Minibinder variants against a Raoultibacter MarR family regulator

A lone histidine sat among the alanines, arginines and glutamates of a helical site on the target, a MarR family winged helix-turn-helix transcriptional regulator from Raoultibacter. A 94-residue minibinder faced this site with its second and third helices. All structures and binding outcomes here were computed, and none was measured.

Target sequence: MIDNLISSFEQLHESVEEESRVSIGPYTGRQLMMLSALSSFDSAPTLGEFADHLRCSYQNVRVLVSLLEEQGCVHAEHDPADGRRLRIELTDDGKALTRRVNAHLDAAKQRYANLISEEDIAAFIRVTDAIVEDEGYIKTFVL

Starting binder sequence: SSLGISLSDFGGEESKKIFKEYVELARELDAVADNVKTEAEAKEVLRLLGRAEGLFPRAARIKDPDEKEKLLAVLHEAYDKAFDAFDAYNQANA

Predicted complex (target, then binder):
Amino acid sequence: MIDNLISSFEQLHESVEEESRVSIGPYTGRQLMMLSALSSFDSAPTLGEFADHLRCSYQNVRVLVSLLEEQGCVHAEHDPADGRRLRIELTDDGKALTRRVNAHLDAAKQRYANLISEEDIAAFIRVTDAIVEDEGYIKTFVL
Amino acid sequence: SSLGISLSDFGGEESKKIFKEYVELARELDAVADNVKTEAEAKEVLRLLGRAEGLFPRAARIKDPDEKEKLLAVLHEAYDKAFDAFDAYNQANA
């Protein structure tokens, strides 16, 4: 069954990437989730606040935000309260893209709400948490 | 379809199946997407958007480049119609 688990992760990843690339644009699933998460803030977060929200290292978020800035989706501005910190804002193009991303995510949630039980979701999360925390073998194959 | 694409444009069995699913989707969109005013209608349009999105991976795997291009074109048409209707409702009720 472990071989089937690895194959299932690969197929899920490919399907998600192809679906979003064709419907939304040439963005990774991680980039789309970051845009959606950024849109949930009432005001522009700092890089540190955004990294904490994503449960991701500051350096990884800094790189990913830099890529989104190059694509014209976000921009960083100095925090008026502390000029050493940058606050991350969606651009007008980033807001338009994020509305498409959020509609995509909402459609997926609605589609899966009747297909997948909460018990199965909880079991899947337990499996993925065990794999991610192991830092192990499967990350070599899933990537 | 506004693109002039019909079932006769497809010889491949999978391409025909995808196109038939698109035709059903387009008919349902025509019934609901022009005048979305209620939450129930918005949820229906969102369901149809998800159906269009769910067909993209199958269309992208079609090997015949002309058939693939035509399938993606009609699916994008359906996607855009569903998204525009949902987005207009969502912005009016934000």
């Amino acid at each position: 069954m472990i071989d089937n688990l690895i194959s299932s992760f690969e197929q899920l990843h490919e399907s998600v990437e192809e679906e979003s690339r064709v419907s939304i644009g040439p963005y990774t699933g991680r980039q789309l989730m970051m845009l959606s998460a950024l849109s949930s803030f009432d005001s522009a977060p700092t890089l540190g606040e955004f990294a904490d929200h994503l449960r991701c290292s500051y350096q990884n978020v800094r790189v990913l935000v830099s890529l989104l800035e190059e694509q014209g989706c976000v921009h960083a501005e100095h925090d008026p309260a502390d000029g050493r910190r940058l606050r991350i804002e969606l651009t007008d193009d980033g807001k338009a893209l994020t509305r498409r991303v959020n509609a995509h995510l909402d459609a997926a949630k609605q589609r899966y709400a009747n297909l997948i039980s909460e018990e199965d979701i909880a079991a899947f999360i337990r499996v993925t948490d065990a794999i991610v925390e192991d830092e192990g073998y499967i990350k070599t194959f899933v990537l | 379809s506004s693109l002039g694409i019909s079932l006769s444009d497809f010889g491949g069995e999978e391409s025909k199946k995808i196109f038939k699913e698109y035709v059903e989707l387009a008919r349902e969109l025509d019934a609901v997407a022009d005048n979305v005013k209620t939450e129930a209608e918005a949820k229906e349009v969102l369901r149809l958007l998800g159906r269009a999105e769910g067909l993209f991976p199958r269309a992208a795997r079609i090997k015949d480049p002309d058939e693939k291009e035509k399938l993606l074109a009609v699916l994008h048409e359906a996607y855009d119609k569903a998204f525009d209707a949902f987005d207009a409702y969502n912005q009016a009720n934000a």

In the starting model, binder helix 2 ran from target Gln110 past the histidine, His104, to Glu19 and Val22. Helix 3 lay along target Val22, Ser23, Arg99, Arg100 and Ala103. Each trial mutated the incumbent, the best design so far, and was compared with it.

In trial 1, the Gly50→Phe form of the binder was predicted to grip the target far less tightly. Gly50, in helix 2, had hydrogen-bonded through its backbone to target Arg111. The variant gave no reliable pose, but so close an approach probably left no room for a ring. The starting design stayed.

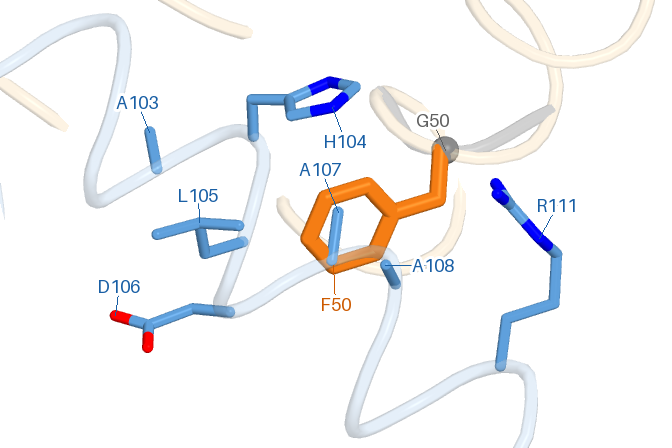
Gly50→Phe laid onto the earlier pose, with the old residue gray, the new side chain orange and target residues, including Ala107 and Arg111, blue. Here and below, any dashes link polar atoms that lie close in one sampled model; the description keeps to bonds found in a majority of the models.

Trial 2 concerned Leu46→Arg with Phe83→Gln, which badly hurt predicted binding. Binder Leu46 had rested against target Asp106, Ala107 and Gln110, and Phe83, in helix 3, against Arg99, Arg100 and Ala103. Polar replacements may have spoiled the cover over both alanines, although the uncertain model could not apportion blame.

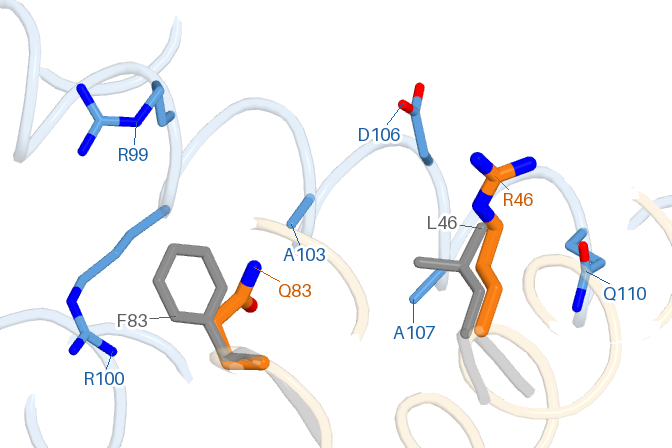
Leu46→Arg and Phe83→Gln overlaid on the earlier pose, with target Arg99, Arg100, Ala103 and Ala107.

Following Lys43→Thr and Gly50→Asp in trial 3, the modelled complex was far less stable. The original helix 2 residues had made backbone hydrogen bonds to target Gln110 and Arg111, respectively, and the variant could not be placed with confidence. Crowding at position 50 may have outweighed any attraction between aspartate and arginine, but neither mutation was tested alone.

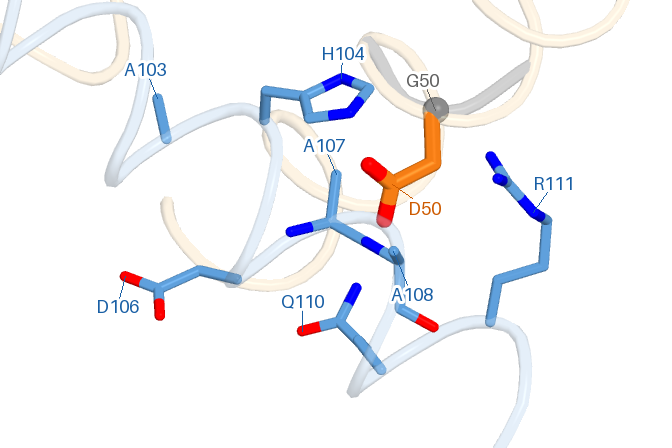
Gly50→Asp superimposed on the earlier pose, near target Ala107, Gln110 and Arg111.

The entry for trial 4 was Gln91→Asp, and the computed verdict was an impaired binder. Gln91, late in helix 3, had leaned on target Arg99. Aspartate might have paired with that arginine, but no dependable pose emerged, and the contacts left the loss unexplained.

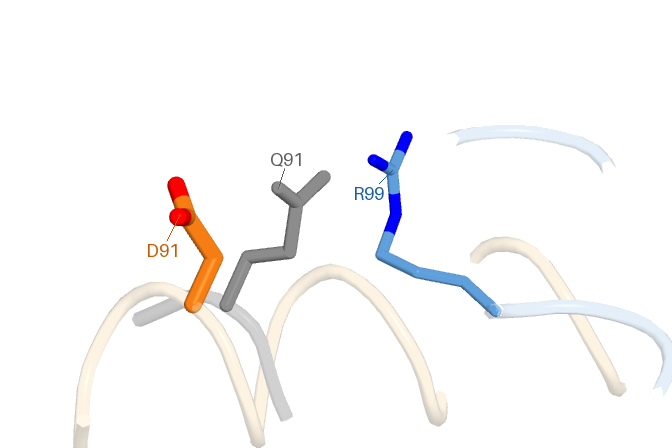
Gln91→Asp beside target Arg99.

After Gly50→Asn and Pro57→Val in trial 5, the predicted interface was far less stable. Binder Pro57 had touched target Glu19, and the variant's placement was unresolved. Every replacement of Gly50 had fared poorly, consistent with a lack of space, though losing the proline could also have mattered.

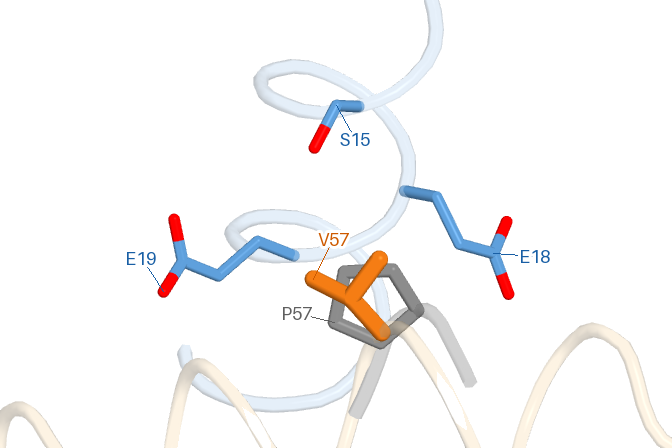
Pro57→Val laid onto the earlier pose, with target Ser15, Glu18 and Glu19.

The Phe83→Asp form, in trial 6, was expected to hold the target far less tightly. The binder's ring had covered target Ala103 and lain against Arg99 and Arg100, whose long stems offer nonpolar surface. With no trustworthy pose to inspect, the inference was that a short carboxylate could not replace this packing, despite its complementary charge.

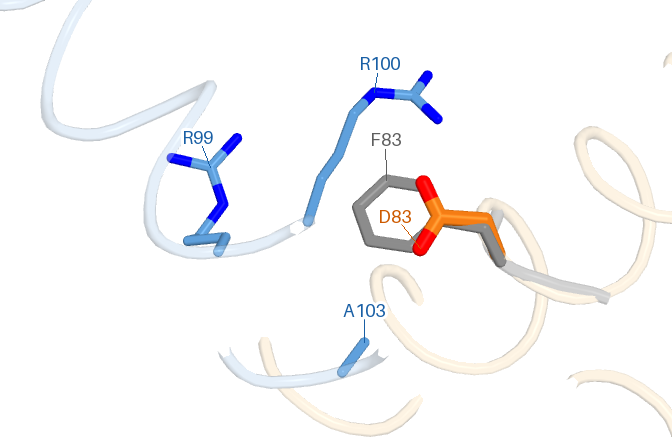
Phe83→Asp overlaid on the earlier pose, with target Arg99, Arg100 and Ala103.

Trial 7 turned to Leu46→Phe, which greatly harmed modelled binding. Leucine had fitted against target Asp106, Ala107 and Gln110, whereas the variant found no convincing position. Both side chains are hydrophobic, so size and shape seemed to matter here.

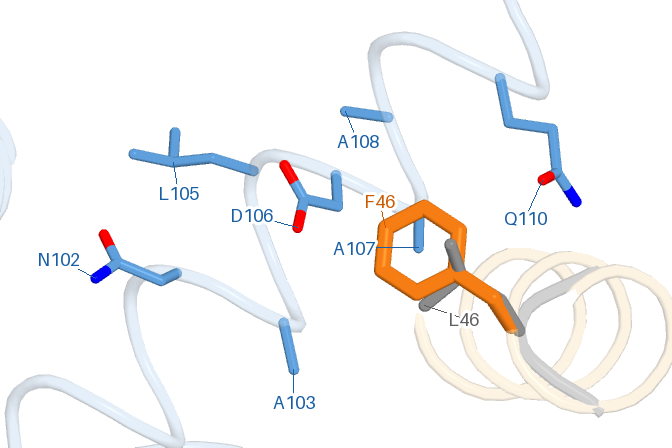
Leu46→Phe superimposed on the earlier pose, with target Asp106, Ala107 and Gln110.

Following Phe56→Leu in trial 8, the complex was predicted to be more stable. Leucine kept this helix 2 position's contacts with target Val22 and Ser23, and neighbouring binder Pro57 now reached Val22 as well. The smaller side chain perhaps let the helix settle closer. This variant became the incumbent.

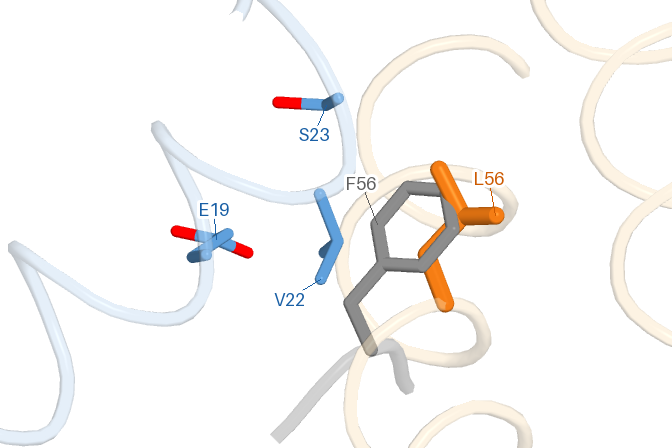
Phe56→Leu with target Glu19, Val22 and Ser23.

Trial 9 entered Leu46→Asp with Arg61→Met, and the predicted verdict was a severely impaired binder. In the incumbent, Arg61 of helix 2 formed a salt bridge with target Glu18. The pair removed that positive charge and put an acid near target Asp106. Either could have hurt, and the model was too uncertain to say which.

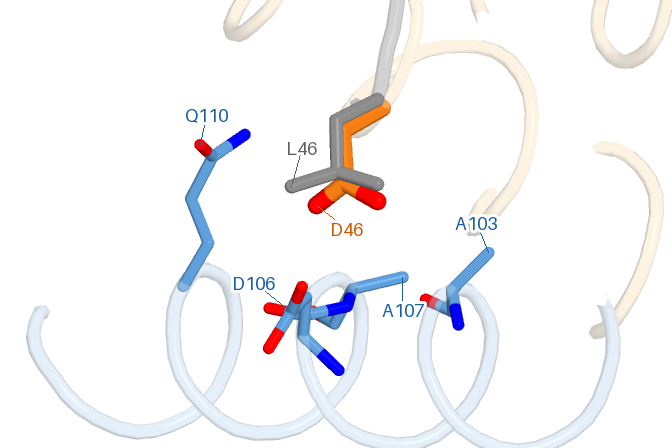
Leu46→Asp laid onto the earlier pose, near target Asp106, Ala107 and Gln110.

After Phe86→Gln in trial 10, the computed interface looked much less stable. Phe86, in helix 3, had covered target Ala103. No credible pose remained, and a flexible amide was presumably a poor substitute for a ring over that methyl group.

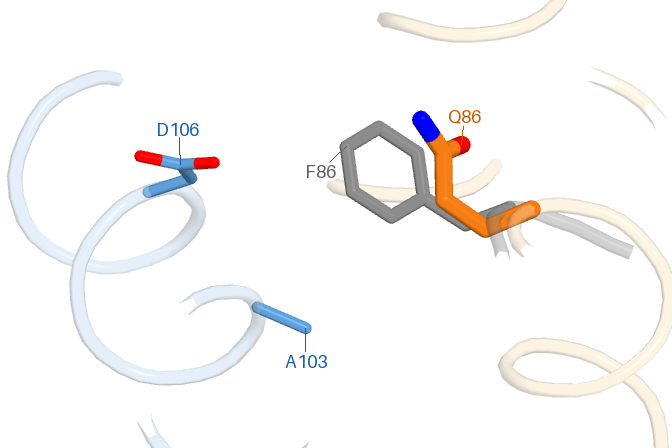
Phe86→Gln overlaid on the earlier pose, with target Ala103 and Asp106.

In trial 11, the Phe86→Tyr form was predicted to grip the target more tightly. Tyrosine preserved the contact with target Ala103 while also touching and hydrogen-bonding to Asp106. Its hydroxyl apparently added a polar partner without sacrificing the ring's packing. Tyr86 was carried forward with Leu56.

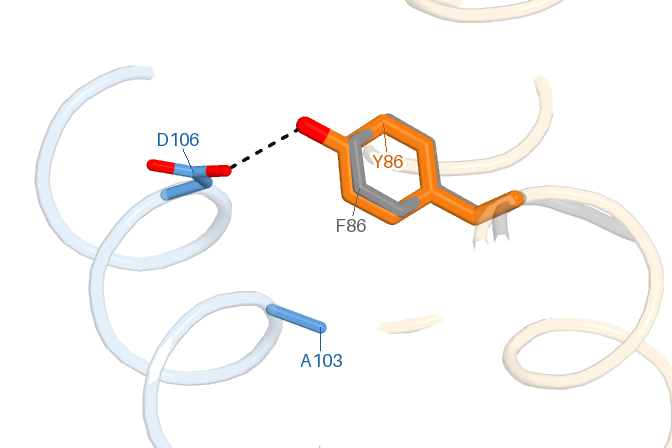
Phe86→Tyr with target Ala103 and Asp106.

Trial 12 took up Leu49→Ile with Arg61→Tyr, which sharply reduced predicted binding. Binder Leu49, in helix 2, had contacted target Ala103, and Arg61 had paired with Glu18. Isoleucine branches close to the backbone and tyrosine carries no positive charge, so either contact might have suffered. No reliable pose settled the question.

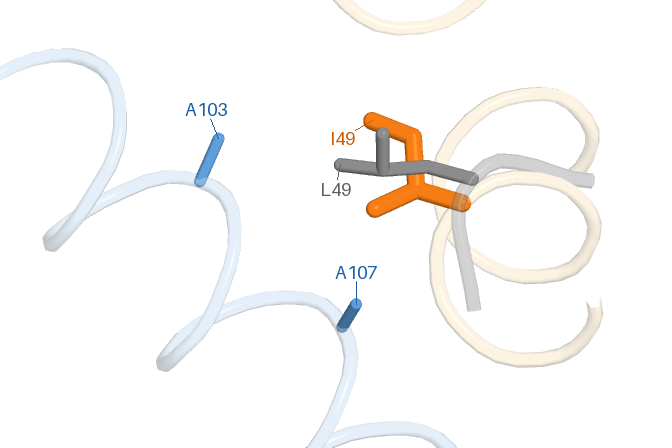
Leu49→Ile with target Ala103 and Ala107.

Following Arg47→Thr and Pro57→Asp in trial 13, the modelled complex was less stable. Binder Thr47 hydrogen-bonded to target Gln110, which the arginine had only grazed, and binder Ala60 gained contact with Val22. However, Pro57 had nestled against target Glu18, Glu19 and Val22, whereas Asp57 scarcely reached the glutamates, and the Arg61 salt bridge disappeared. Repulsion from this acidic patch was a likely cause, though not an isolated one.

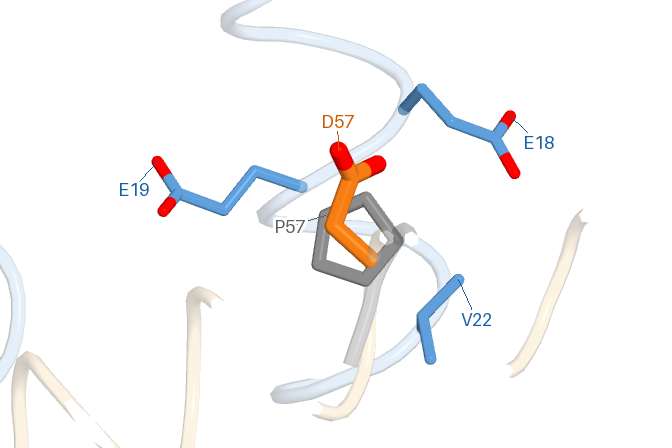
Pro57→Asp with target Glu18, Glu19 and Val22.

The entry for trial 14 was Phe83→Lys, computed to be a greatly impaired binder. The variant had no well-defined pose. Lysine probably both gave up the ring's packing and brought a positive charge toward target Arg99 and Arg100.

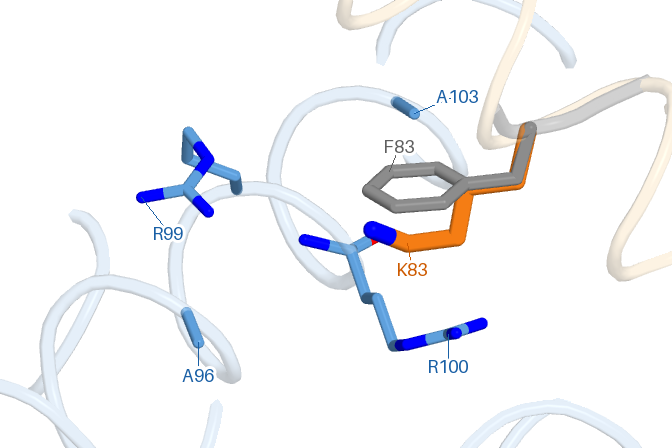
Phe83→Lys superimposed on the earlier pose, with target Arg99, Arg100 and Ala103.

After Leu49→Phe and Glu53→Gln in trial 15, the interface was predicted to be more stable. Binder Phe49 extended its contact from target Ala103 to His104 and Ala107. Binder Glu53 had hydrogen-bonded to His104 but sat near the like charge of target Glu19. Neutral Gln53 bonded to both the side chain and backbone of His104, and to target Arg111. Elsewhere, binder Tyr79 gained a hydrogen bond to His104, while Leu56 lost touch with target Val22. Charge relief, hydrogen bonding and broader packing could all have contributed, and both mutations joined the incumbent.

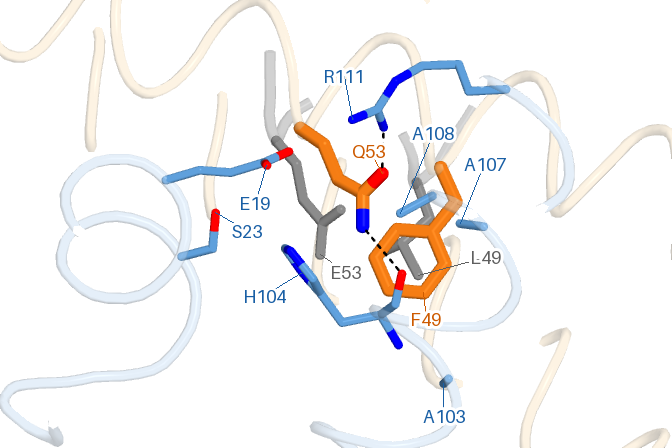
Leu49→Phe and Glu53→Gln with target Glu19, Ala103, His104, Ala107 and Arg111.

The Phe83→Glu form, in trial 16, was expected to grip the target less tightly. Glutamate made a salt bridge to target Arg100, but binder Asp80 lost its own bridge to that arginine, and the ring's contacts with Arg99 and Ala103 were gone. Packing had apparently been surrendered merely to exchange salt bridges, and Phe83 stayed.

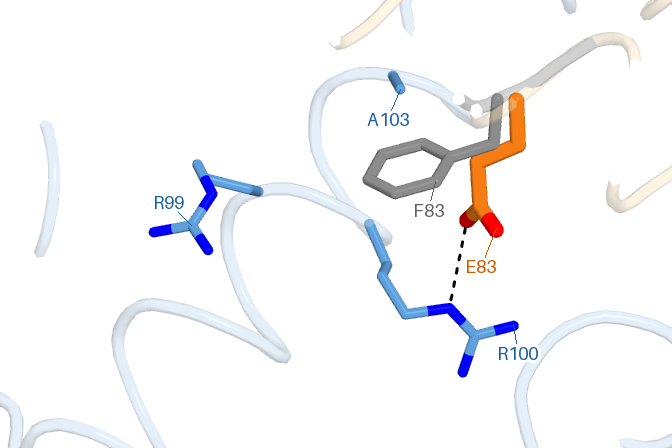
Phe83→Glu with target Arg99, Arg100 and Ala103.

Trial 17 dealt with Asp80→Glu, which left predicted binding about unchanged. Either acid reached from helix 3 to pair with target Arg100, suggesting that charge mattered more than length. The incumbent kept Asp80.

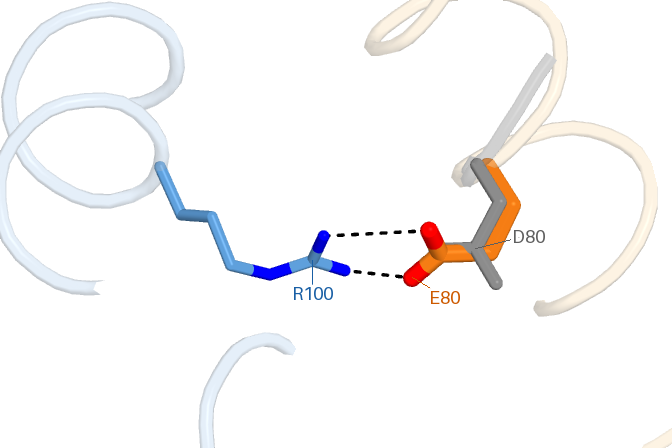
Asp80→Glu beside target Arg100.

Following Phe49→Met in trial 18, the modelled complex was about equally stable. Methionine still covered target Ala103 and Ala107 but no longer His104, and binder Gln53 picked up contact with target Glu19. A ring thus seemed dispensable here if a nonpolar side chain spanned the alanines. Phe49 was retained.

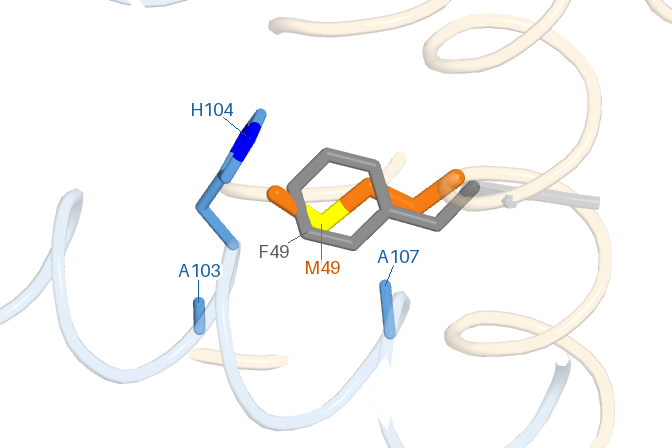
Phe49→Met with target Ala103, His104 and Ala107.

Trial 19 entered Gln53→His with Arg61→Lys, and the computed verdict was an impaired binder. His53 hydrogen-bonded to target Glu19, Ser23 and His104, but lacked glutamine's bonds to Arg111 and the His104 backbone. Lys61 only brushed target Glu18, where arginine had made a salt bridge. Binder Lys43, Leu56 and Tyr79 gained contacts, while Phe49 left target Ala107 and Pro57 left Glu18 and Val22. The losses seemingly outweighed the gains, with neither mutation separately accountable.

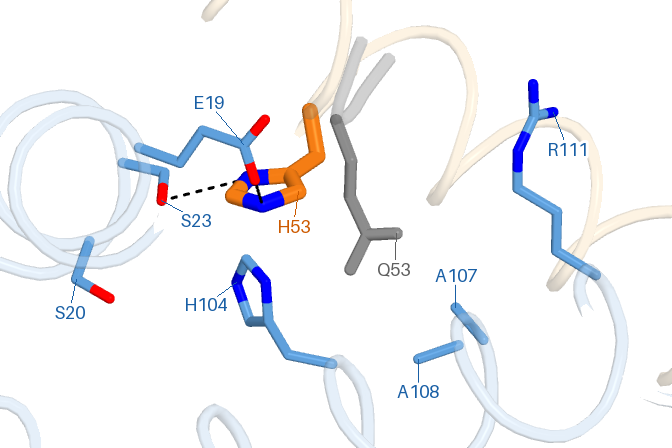
Gln53→His with target Glu19, Ser23, His104 and Arg111.

The best design overall came from trial 15 and carried Leu49→Phe, Glu53→Gln, Phe56→Leu and Phe86→Tyr. It was predicted to bind far better than the start, with a confidently modelled interface.

Final binder sequence: SSLGISLSDFGGEESKKIFKEYVELARELDAVADNVKTEAEAKEVLRLFGRAQGLLPRAARIKDPDEKEKLLAVLHEAYDKAFDAYDAYNQANA

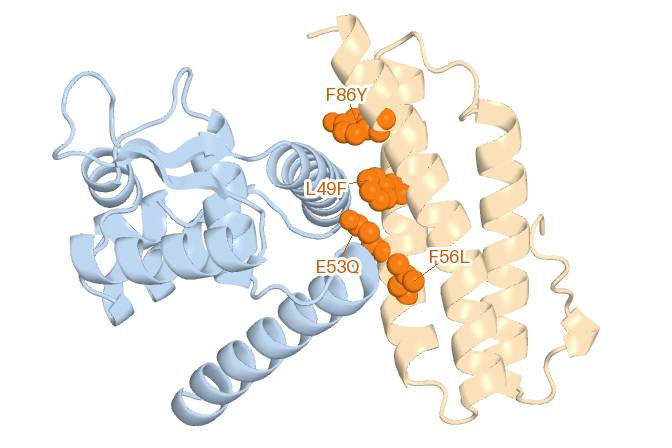
The whole final complex, with the target pale blue, the binder pale orange and side chains that differ from the start as orange spheres.

The predictions favored nonpolar cover over target Ala103 and Ala107: leucine at binder position 46, phenylalanine or methionine at 49, phenylalanine at 83, and tyrosine at 86, which also bonded to target Asp106. They favored glycine at 50 and, alongside the larger residue at 49, glutamine at 53 to link target His104 and Arg111. Binder Leu56 and Pro57 suited the target stretch from Glu18 to Ser23. Around the edges, the preferred models paired binder Arg61 with target Glu18, either acid at 80 with Arg100, and Asp87 with Arg99.

The predictions argued against a ring at 46 or 50, a charge of either sign at 83, glutamine at 86 and aspartate at 91. On the weaker evidence of paired mutations, they also argued against smaller side chains replacing Gly50, a charge at 46, an acid at 57 facing the target's glutamates, and giving up Arg61.